Side-chain swaps in a minibinder against an Eggerthellaceae acyltransferase

The starting design was a 78-residue minibinder that sat with its strands and their connecting loops against the target, an acyltransferase from Eggerthellaceae. No binding measurements enter this account, and every structure and outcome was predicted.

Target sequence: MMEFVERLVCKLYRLVKMAFLRSRYGSRLDVGGPISFRNPFFCRLGPHGRMHLGRGAFFNYGCKIIAHEHIEIGADCLFGPNVQVFDFDHGHDRSDIAYKKQGMETKPVTIGSNVWLGANVVVLKGVTIGDNAIVGAGTIVSHDVPPDVTVYSKQDIRTVRH

Starting design: MEISKNFKRIQFKANKKKFEKTLKAVKKARKKGLIVFYEEFGTDDEPYADVAVGFKKEKQKELREKFLEELEKIKNEN

Predicted structure:
Amino acid sequence: MMEFVERLVCKLYRLVKMAFLRSRYGSRLDVGGPISFRNPFFCRLGPHGRMHLGRGAFFNYGCKIIAHEHIEIGADCLFGPNVQVFDFDHGHDRSDIAYKKQGMETKPVTIGSNVWLGANVVVLKGVTIGDNAIVGAGTIVSHDVPPDVTVYSKQDIRTVRH
Amino acid sequence: MEISKNFKRIQFKANKKKFEKTLKAVKKARKKGLIVFYEEFGTDDEPYADVAVGFKKEKQKELREKFLEELEKIKNEN
């Protein structure tokens, strides 16, 4: 049952969380206008990271947006549950010890305006997603996506029985 | 990763009843072979259903259009 008090508390929580994030990161987190999200929402900047969140963006529960260099998200984007956006990785250098101090590689991520990222989409470093693109649920985006198209994962699951 | 221009999108405000009807329609469309992406988003004050539907085979285009018509009826319920 939806109640007025519960809605008010949820609105307050979102405002407080955004105020905390803006206070924590200062000018490195640029929020272009009102945004909305469901909890949990993980927005983190590394020591040199910068992030822009465009007005009207919505992040469904479990989204993780983590910038170590630069992540740009345009206006009016819709992120499904558990979407992950990273402008970095750790798995490139096998000659080093397997710790985070082994040289993180970063490449900026740019997501245009009015983009829909379906549930469980992962956006990898260096990717540009054009305006109005739709990325189907479960897609790992490792290459640029043109504007005005839909991309999705081809599913070819084979079941082996004994 | 496949890239397609055969998708159409519909978005509408929805209450619990509309979400349930939409999900039923989505499941039915998937059984008929359409590719359907469905997300419930927005805050409690402004909940939305967002649906993208496409096809791989040209013969499925009419199925997509019939599905969109069904969603328009759901969208326009009072």
């Amino acid at each position: 049952m939806m109640e007025f008090v519960e809605r008010l508390v949820c609105k307050l929580y979102r405002l407080v969380k955004m105020a905390f994030l803006r206070s924590r990161y200062g000018s490195r987190l640029d929020v272009g206008g009102p945004i909305s999200f469901r909890n949990p929402f993980f927005c983190r900047l590394g020591p040199h990271g910068r992030m822009h969140l465009g007005r009207g963006a919505f992040f469904n529960y479990g989204c993780k947006i983590i910038a170590h260099e630069h992540i740009e998200i345009g206006a009016d984007c819709l992120f499904g549950p558990n979407v992950q956006v990273f402008d970095f990785d750790h798995g490139h250098d096998r000659s080093d010890i397997a710790y985070k101090k082994q040289g993180m590689e970063t490449k900026p991520v740019t997501i245009g305006s009015n983009v829909w990222l379906g549930a469980n989409v992962v956006v990898l470093k260096g990717v540009t997603i054009g305006d109005n693109a739709i990325v189907g649920a479960g897609t790992i985006v490792s290459h640029d996506v043109p504007p005005d198209v839909t991309v999705y994962s081809k599913q070819d699951i084979r079941t082996v029985r004994h | 990763m496949e890239i397609s221009k055969n998708f159409k999108r519909i978005q509408f405000k929805a209450n619990k009843k509309k979400f349930e009807k939409t999900l039923k329609a989505v499941k039915k469309a998937r059984k008929k072979g359409l590719i359907v992406f469905y997300e419930e988003f927005g805050t409690d004050d402004e909940p939305y259903a967002d649906v993208a539907v496409g096809f791989k085979k040209e013969k499925q285009k009419e199925l997509r259009e019939k599905f969109l018509e069904e969603l328009e009826k759901i969208k326009n319920e009072n």

The binder's first strand paired with the target through backbone hydrogen bonds from Glu2 and Ser4 to target Tyr152 and Thr150. Binder Arg9, Phe37, Glu39, Asp50 and Ala52 gathered around target Trp116, while an acidic binder loop faced target Arg7, Lys11 and Arg14. Each trial made swaps in the parent sequence, meaning the best binder at that point.

The first trial, Glu40Gln + Gly42Arg, changed two residues whose backbones hydrogen-bonded to target Arg38, with Glu40 also bonding to target Asn60. Predicted binding went down against the parent sequence. The variant could not be placed reliably, so loss of glycine's flexibility and repulsion between arginines were only possible causes.

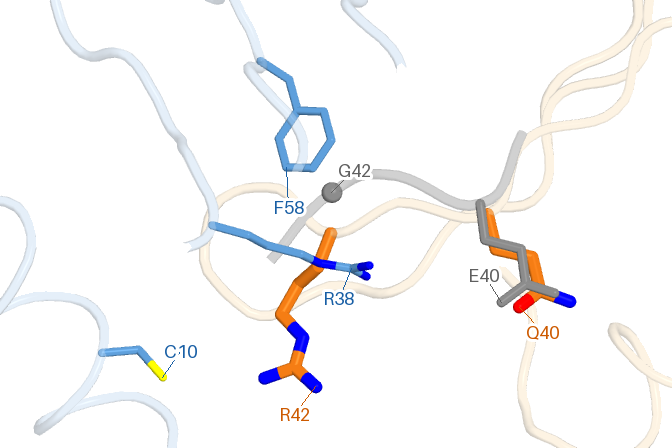
Glu40Gln + Gly42Arg near target Arg38 and Phe58, with old side chains gray, new ones orange and target residues blue. Only one of the repeated predictions is pictured each time, with dashes for its possible hydrogen bonds; a bond that most other predictions lack is treated as absent in the text.

Thr43Tyr + Lys56Trp replaced a threonine resting against target Arg14 and a lysine grazing target Tyr152. The consequence was weakened binding in the model. No dependable arrangement emerged, and either large ring may have been hard to accommodate.

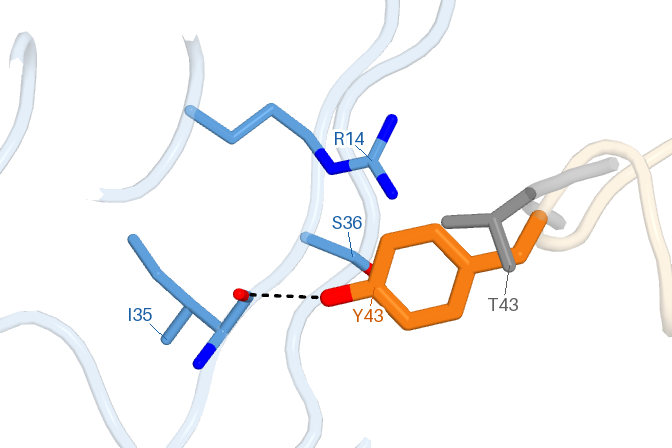
Thr43Tyr beside target Arg14 and Ser36.

Arg9Tyr + Phe41Leu altered the arginine on target Trp116 and the ring on target Phe58 and Leu78. Introduced into the parent sequence, the pair produced a large predicted loss. The binder's position became uncertain, and neither swap could be singled out.

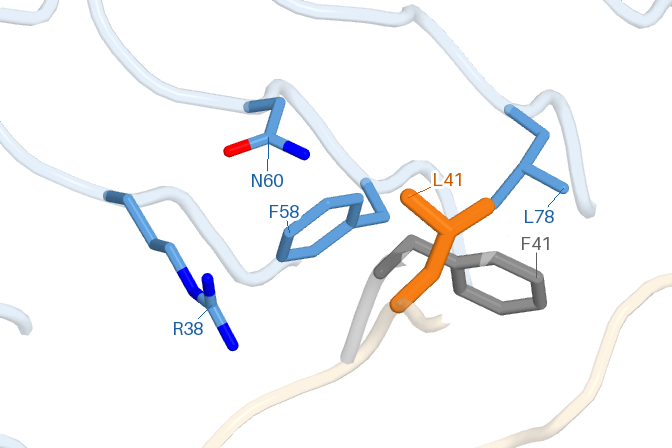
Phe41Leu beside target Phe58 and Leu78.

In Tyr38Trp + Glu39Arg, the old tyrosine only brushed target Trp116, whereas the glutamate hydrogen-bonded to target Asn60 and lay against Pro81 and Trp116. Computed affinity fell steeply. With no trustworthy complex to inspect, added bulk and reversed charge both remained plausible reasons.

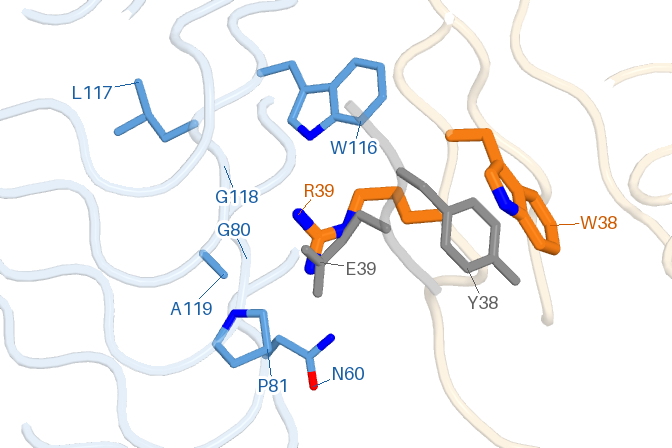
Tyr38Trp + Glu39Arg near target Asn60, Pro81 and Trp116.

Phe41Arg alone exchanged the ring lying against target Phe58 and Leu78 for a charged chain. Predicted binding went far down. The model found no reliable fit, probably because this nonpolar patch offered little to compensate for burying a charge.

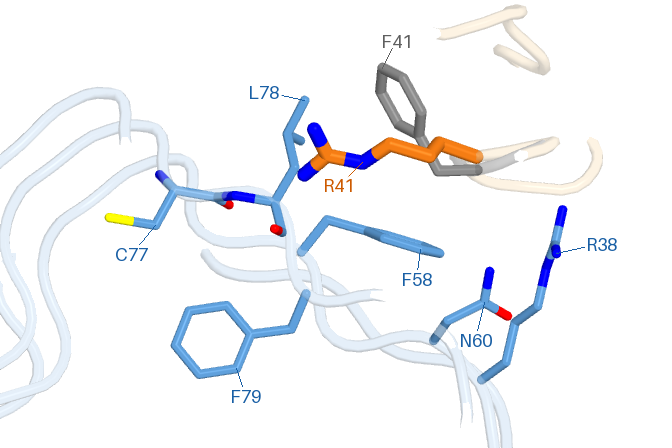
Phe41Arg, laid onto the earlier design's pose, near target Phe58 and Leu78.

Lys5Phe changed a loop residue that leaned on target Val149. The swap weakened modelled binding. The binder's placement was doubtful, leaving no contacts to explain the result.

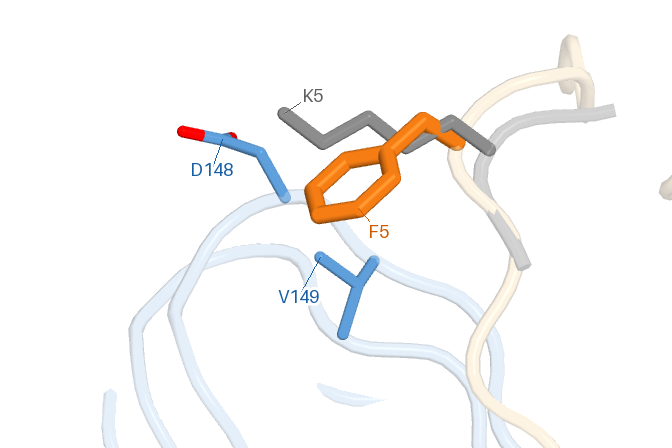
Lys5Phe beside target Asp148 and Val149.

Glu39Asp shortened the acid that touched target Asn60, Pro81 and Trp116. It produced no net change in predicted binding, and the starting design remained the parent sequence. Aspartate lost Pro81 but kept the Asn60 hydrogen bond and the Trp116 contact, which apparently sufficed.

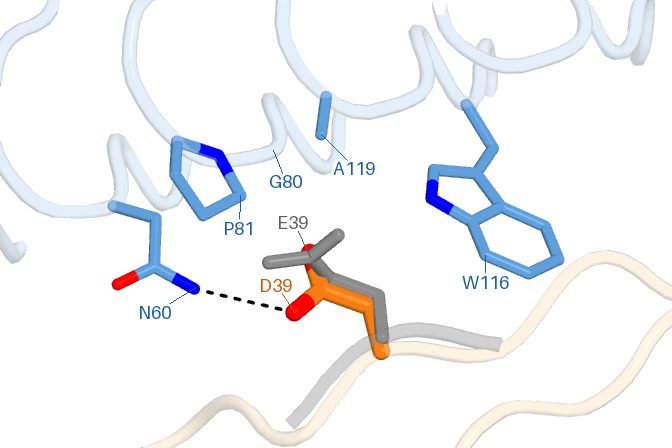
Glu39Asp among target Asn60, Pro81 and Trp116.

Thr43Glu + Lys56Glu put acids in place of the threonine against target Arg14 and the lysine skimming target Tyr152. Predicted affinity rose, and both swaps were carried forward. Glu43 formed a salt bridge with target Arg14 and a hydrogen bond with Ser36, while Glu56 bridged to target Lys154. Binder Asp44 and Asp45 let go of target Arg7 and Lys11, respectively. The new charge pairs probably outweighed those losses, although their separate shares were unknown.

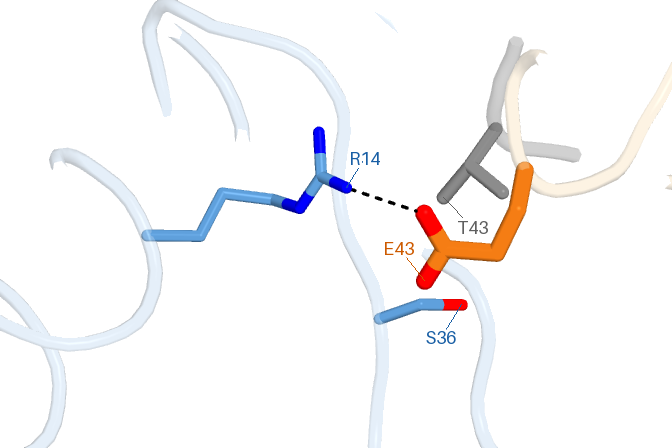
Thr43Glu beside target Arg14 and Ser36.

Phe7Tyr added a hydroxyl to the binder ring seated against target Thr150 and Tyr152. Computed binding went sharply down. Tyrosine retained only the Thr150 contact, suggesting that its polar tip kept the ring from settling against Tyr152.

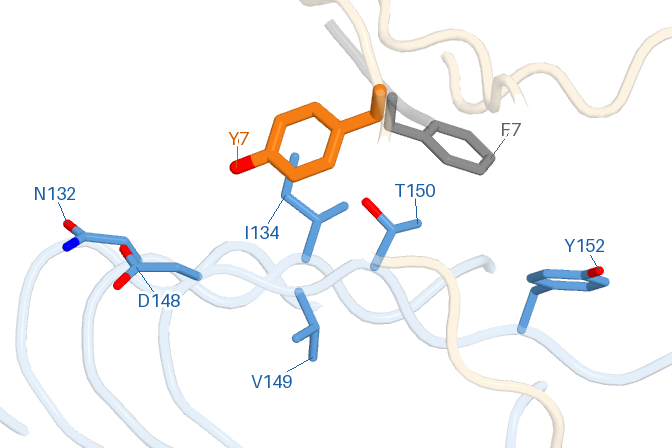
Phe7Tyr near target Ile134, Thr150 and Tyr152.

Phe41Tyr made the same addition to the ring on target Phe58 and Leu78. The consequence was weaker predicted binding. Tyrosine touched both residues as before, so the contacts did not explain the decline.

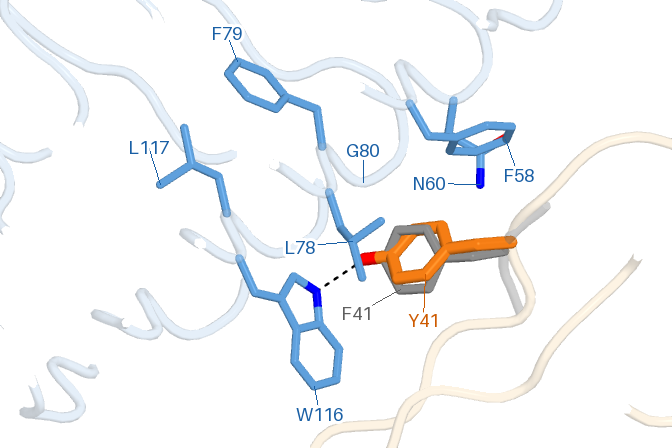
Phe41Tyr near target Phe58, Asn60 and Leu78.

Asp50Ala removed a carboxylate lying against target Trp116. It produced a gain in modelled binding and joined the parent sequence. Alanine kept that contact, and binder Arg9 gained a hydrogen bond to the backbone of target Asn114 and a contact with Ile134. A methyl group probably suited the indole better than a charge did, and removing the acid may also have freed Arg9.

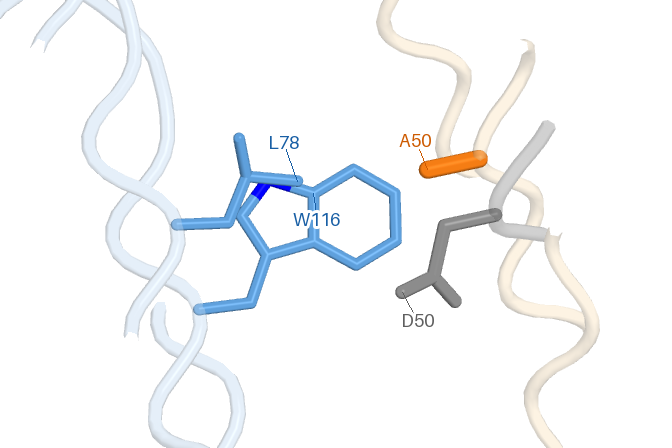
Asp50Ala beside target Leu78 and Trp116.

Ala52Gly deleted another methyl group touching target Trp116. Predicted affinity held steady, and alanine was retained. Glycine scarcely reached the indole, implying that this small contact contributed little.

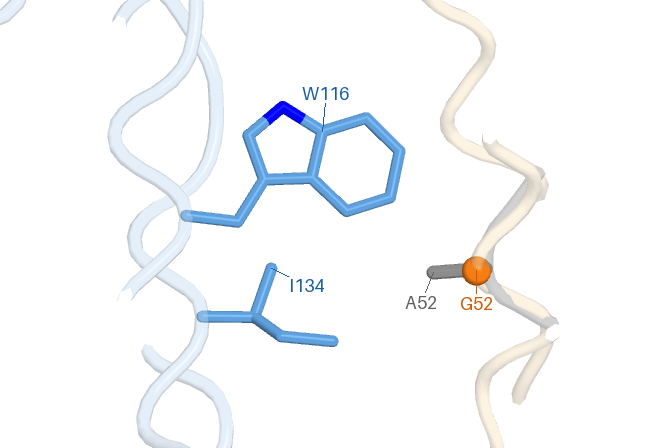
Ala52Gly near target Trp116 and Ile134.

Phe7Ile substituted a branched aliphatic chain for the ring on target Thr150 and Tyr152. Expected binding went far down. Isoleucine kept Thr150 but missed Tyr152, and binder Glu39 lost its hydrogen bond to target Asn60, although Glu43 drew against target Arg14. Hydrophobicity without the ring's shape seemed insufficient.

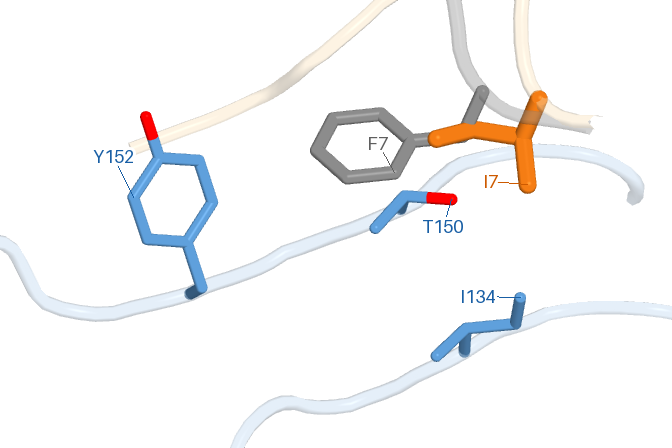
Phe7Ile near target Ile134, Thr150 and Tyr152.

Phe7Arg replaced the same ring on target Thr150 and Tyr152 with a long, basic chain. It greatly weakened predicted binding. Arginine hydrogen-bonded to target Thr150 and the backbones of Asn132 and Val149, and touched Ile134. Elsewhere, gains included a salt bridge from binder Asp44 to target Arg38, but binder Glu39 lost target Asn60 and Trp116. All three replacements of Phe7 gave up Tyr152, a loss that extra polar bonds apparently could not repay.

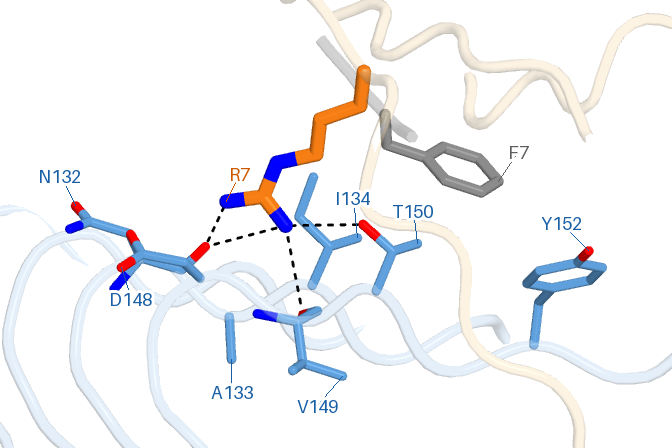
Phe7Arg among target Asn132, Ile134, Val149 and Thr150.

Phe41Tyr + Glu69Lys changed the ring on target Phe58 and Leu78 together with a helix residue that had no lasting target contact. The pair produced a predicted gain and was carried forward. Tyr41 kept both partners, Lys69 made no persistent contact, and binder Glu56 settled against target Tyr152. Since Phe41Tyr alone had fared worse before Ala50 was present, either Lys69 or the changed background could have mattered; the contacts did not say which.

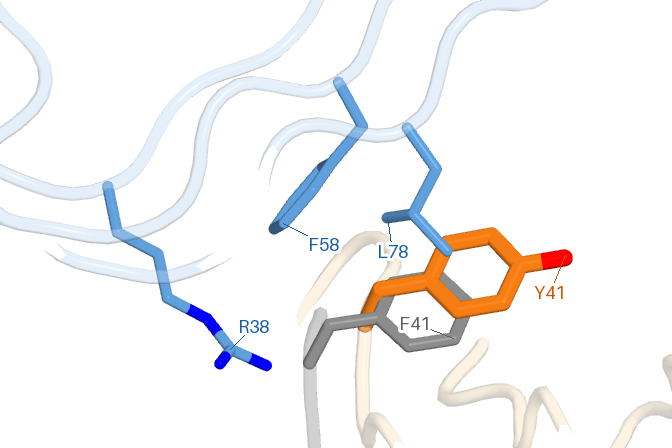
Phe41Tyr near target Arg38, Phe58 and Leu78.

Arg64Gln + Lys73Glu modified two more residues of that helix, neither in regular contact with the target. Computed affinity held steady, and the swaps were not kept. Neither new residue engaged the target, which probably explained the indifference, although binder Glu56 slipped off target Tyr152.

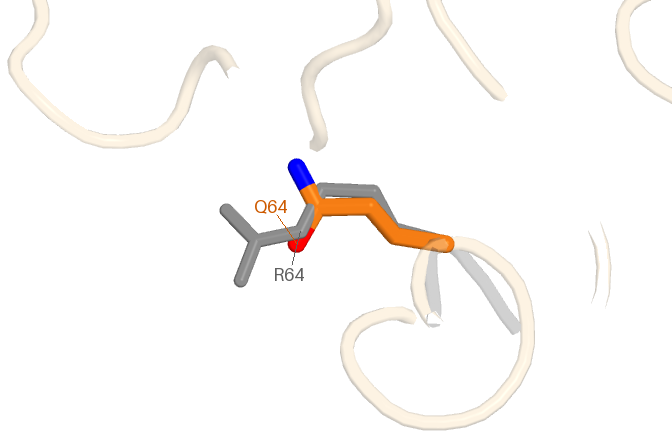
Arg64Gln, with no target residue close enough to be drawn.

Glu39Asp + Asp45Asn altered the glutamate then touching target Asn60, Leu78 and Trp116, and an aspartate that had regained its salt bridge to target Lys11. Predicted binding was flat, leaving the parent sequence unchanged. Asp39 kept Asn60 and Trp116, while Asn45 rested against target Arg7. Binder Phe37 and Glu56 lost their packing against target Trp116 and Tyr152, whereas Glu43 gained some against target Arg14. The Lys11 bridge thus appeared dispensable.

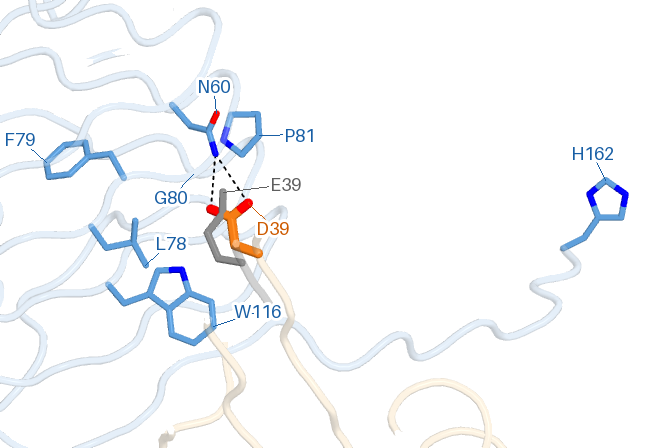
Glu39Asp near target Asn60, Leu78 and Trp116.

Lys5Glu reversed the charge of the residue leaning on target Val149. The swap preserved modelled binding but was not adopted. Glutamate only grazed the valine, suggesting that neither close packing nor a positive charge was essential there.

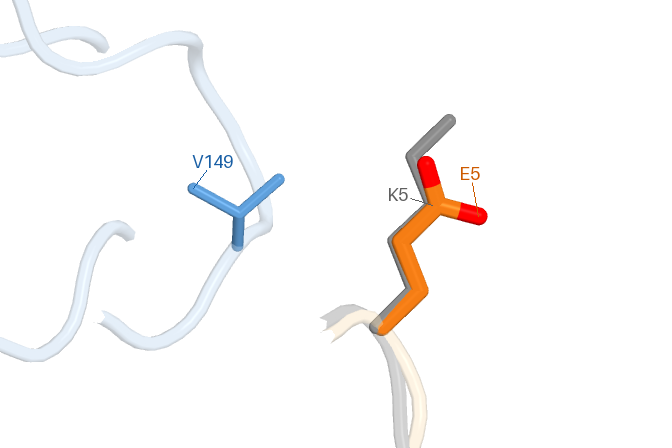
Lys5Glu beside target Val149.

Lys5Ile + Phe37Trp changed that lysine on target Val149 and enlarged a ring touching target Trp116, Gly136, Thr150 and Tyr152. Together they produced a large loss in predicted binding. No credible docking remained. Tryptophan may have overfilled a closely surrounded site, but isoleucine could also have contributed, since hydrophobic Phe5 had fared poorly.

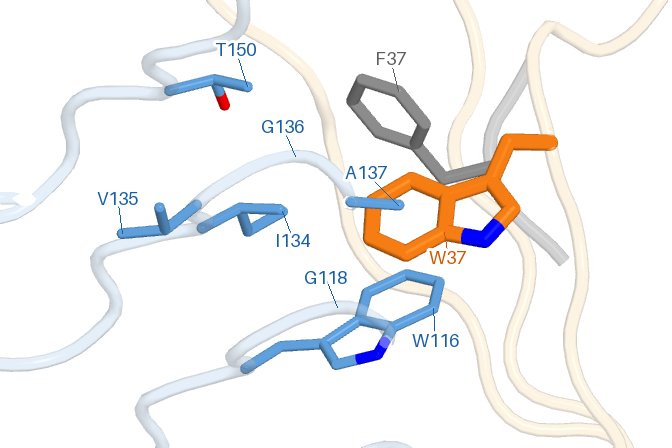
Phe37Trp among target Trp116, Gly136 and Thr150.

The best design overall carried Phe41Tyr + Thr43Glu + Asp50Ala + Lys56Glu + Glu69Lys. It was predicted to bind far better than the starting design, with a confidently modelled interface.

Final design: MEISKNFKRIQFKANKKKFEKTLKAVKKARKKGLIVFYEEYGEDDEPYAAVAVGFEKEKQKELREKFLKELEKIKNEN

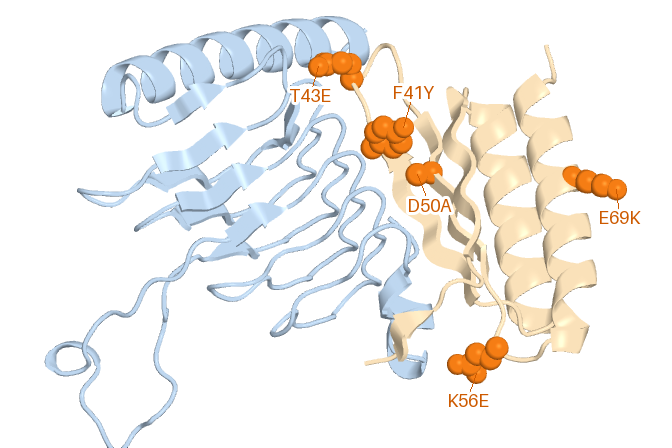
The final complex, with the target pale blue, the binder pale orange and side chains that differ from the start as orange spheres.

The predictions favored a binder that paired its first strand with target Thr150 and Tyr152 and presented aromatic rings at positions 7, 37 and 41. Phenylalanine was strongly preferred at binder position 7, against target Tyr152, and was the safer choice at 37, beside target Trp116. Position 41 suited phenylalanine or, depending on the rest of the sequence, tyrosine against target Phe58 and Leu78. Around Trp116, the favored binder had a small nonpolar residue at 50, retained Arg9, and offered target Asn60 an acid of either length at 39.

At the edges, the predictions favored glutamates at binder positions 43 and 56, tested together, facing target Arg14 and Lys154. They argued against arginine in place of the rings at 7 and 41, tyrosine or isoleucine at 7, and phenylalanine at 5. Less certainly, because the swaps came in pairs, they also disfavored arginine at 39 or 42 and bulky aromatics at 43 and 56.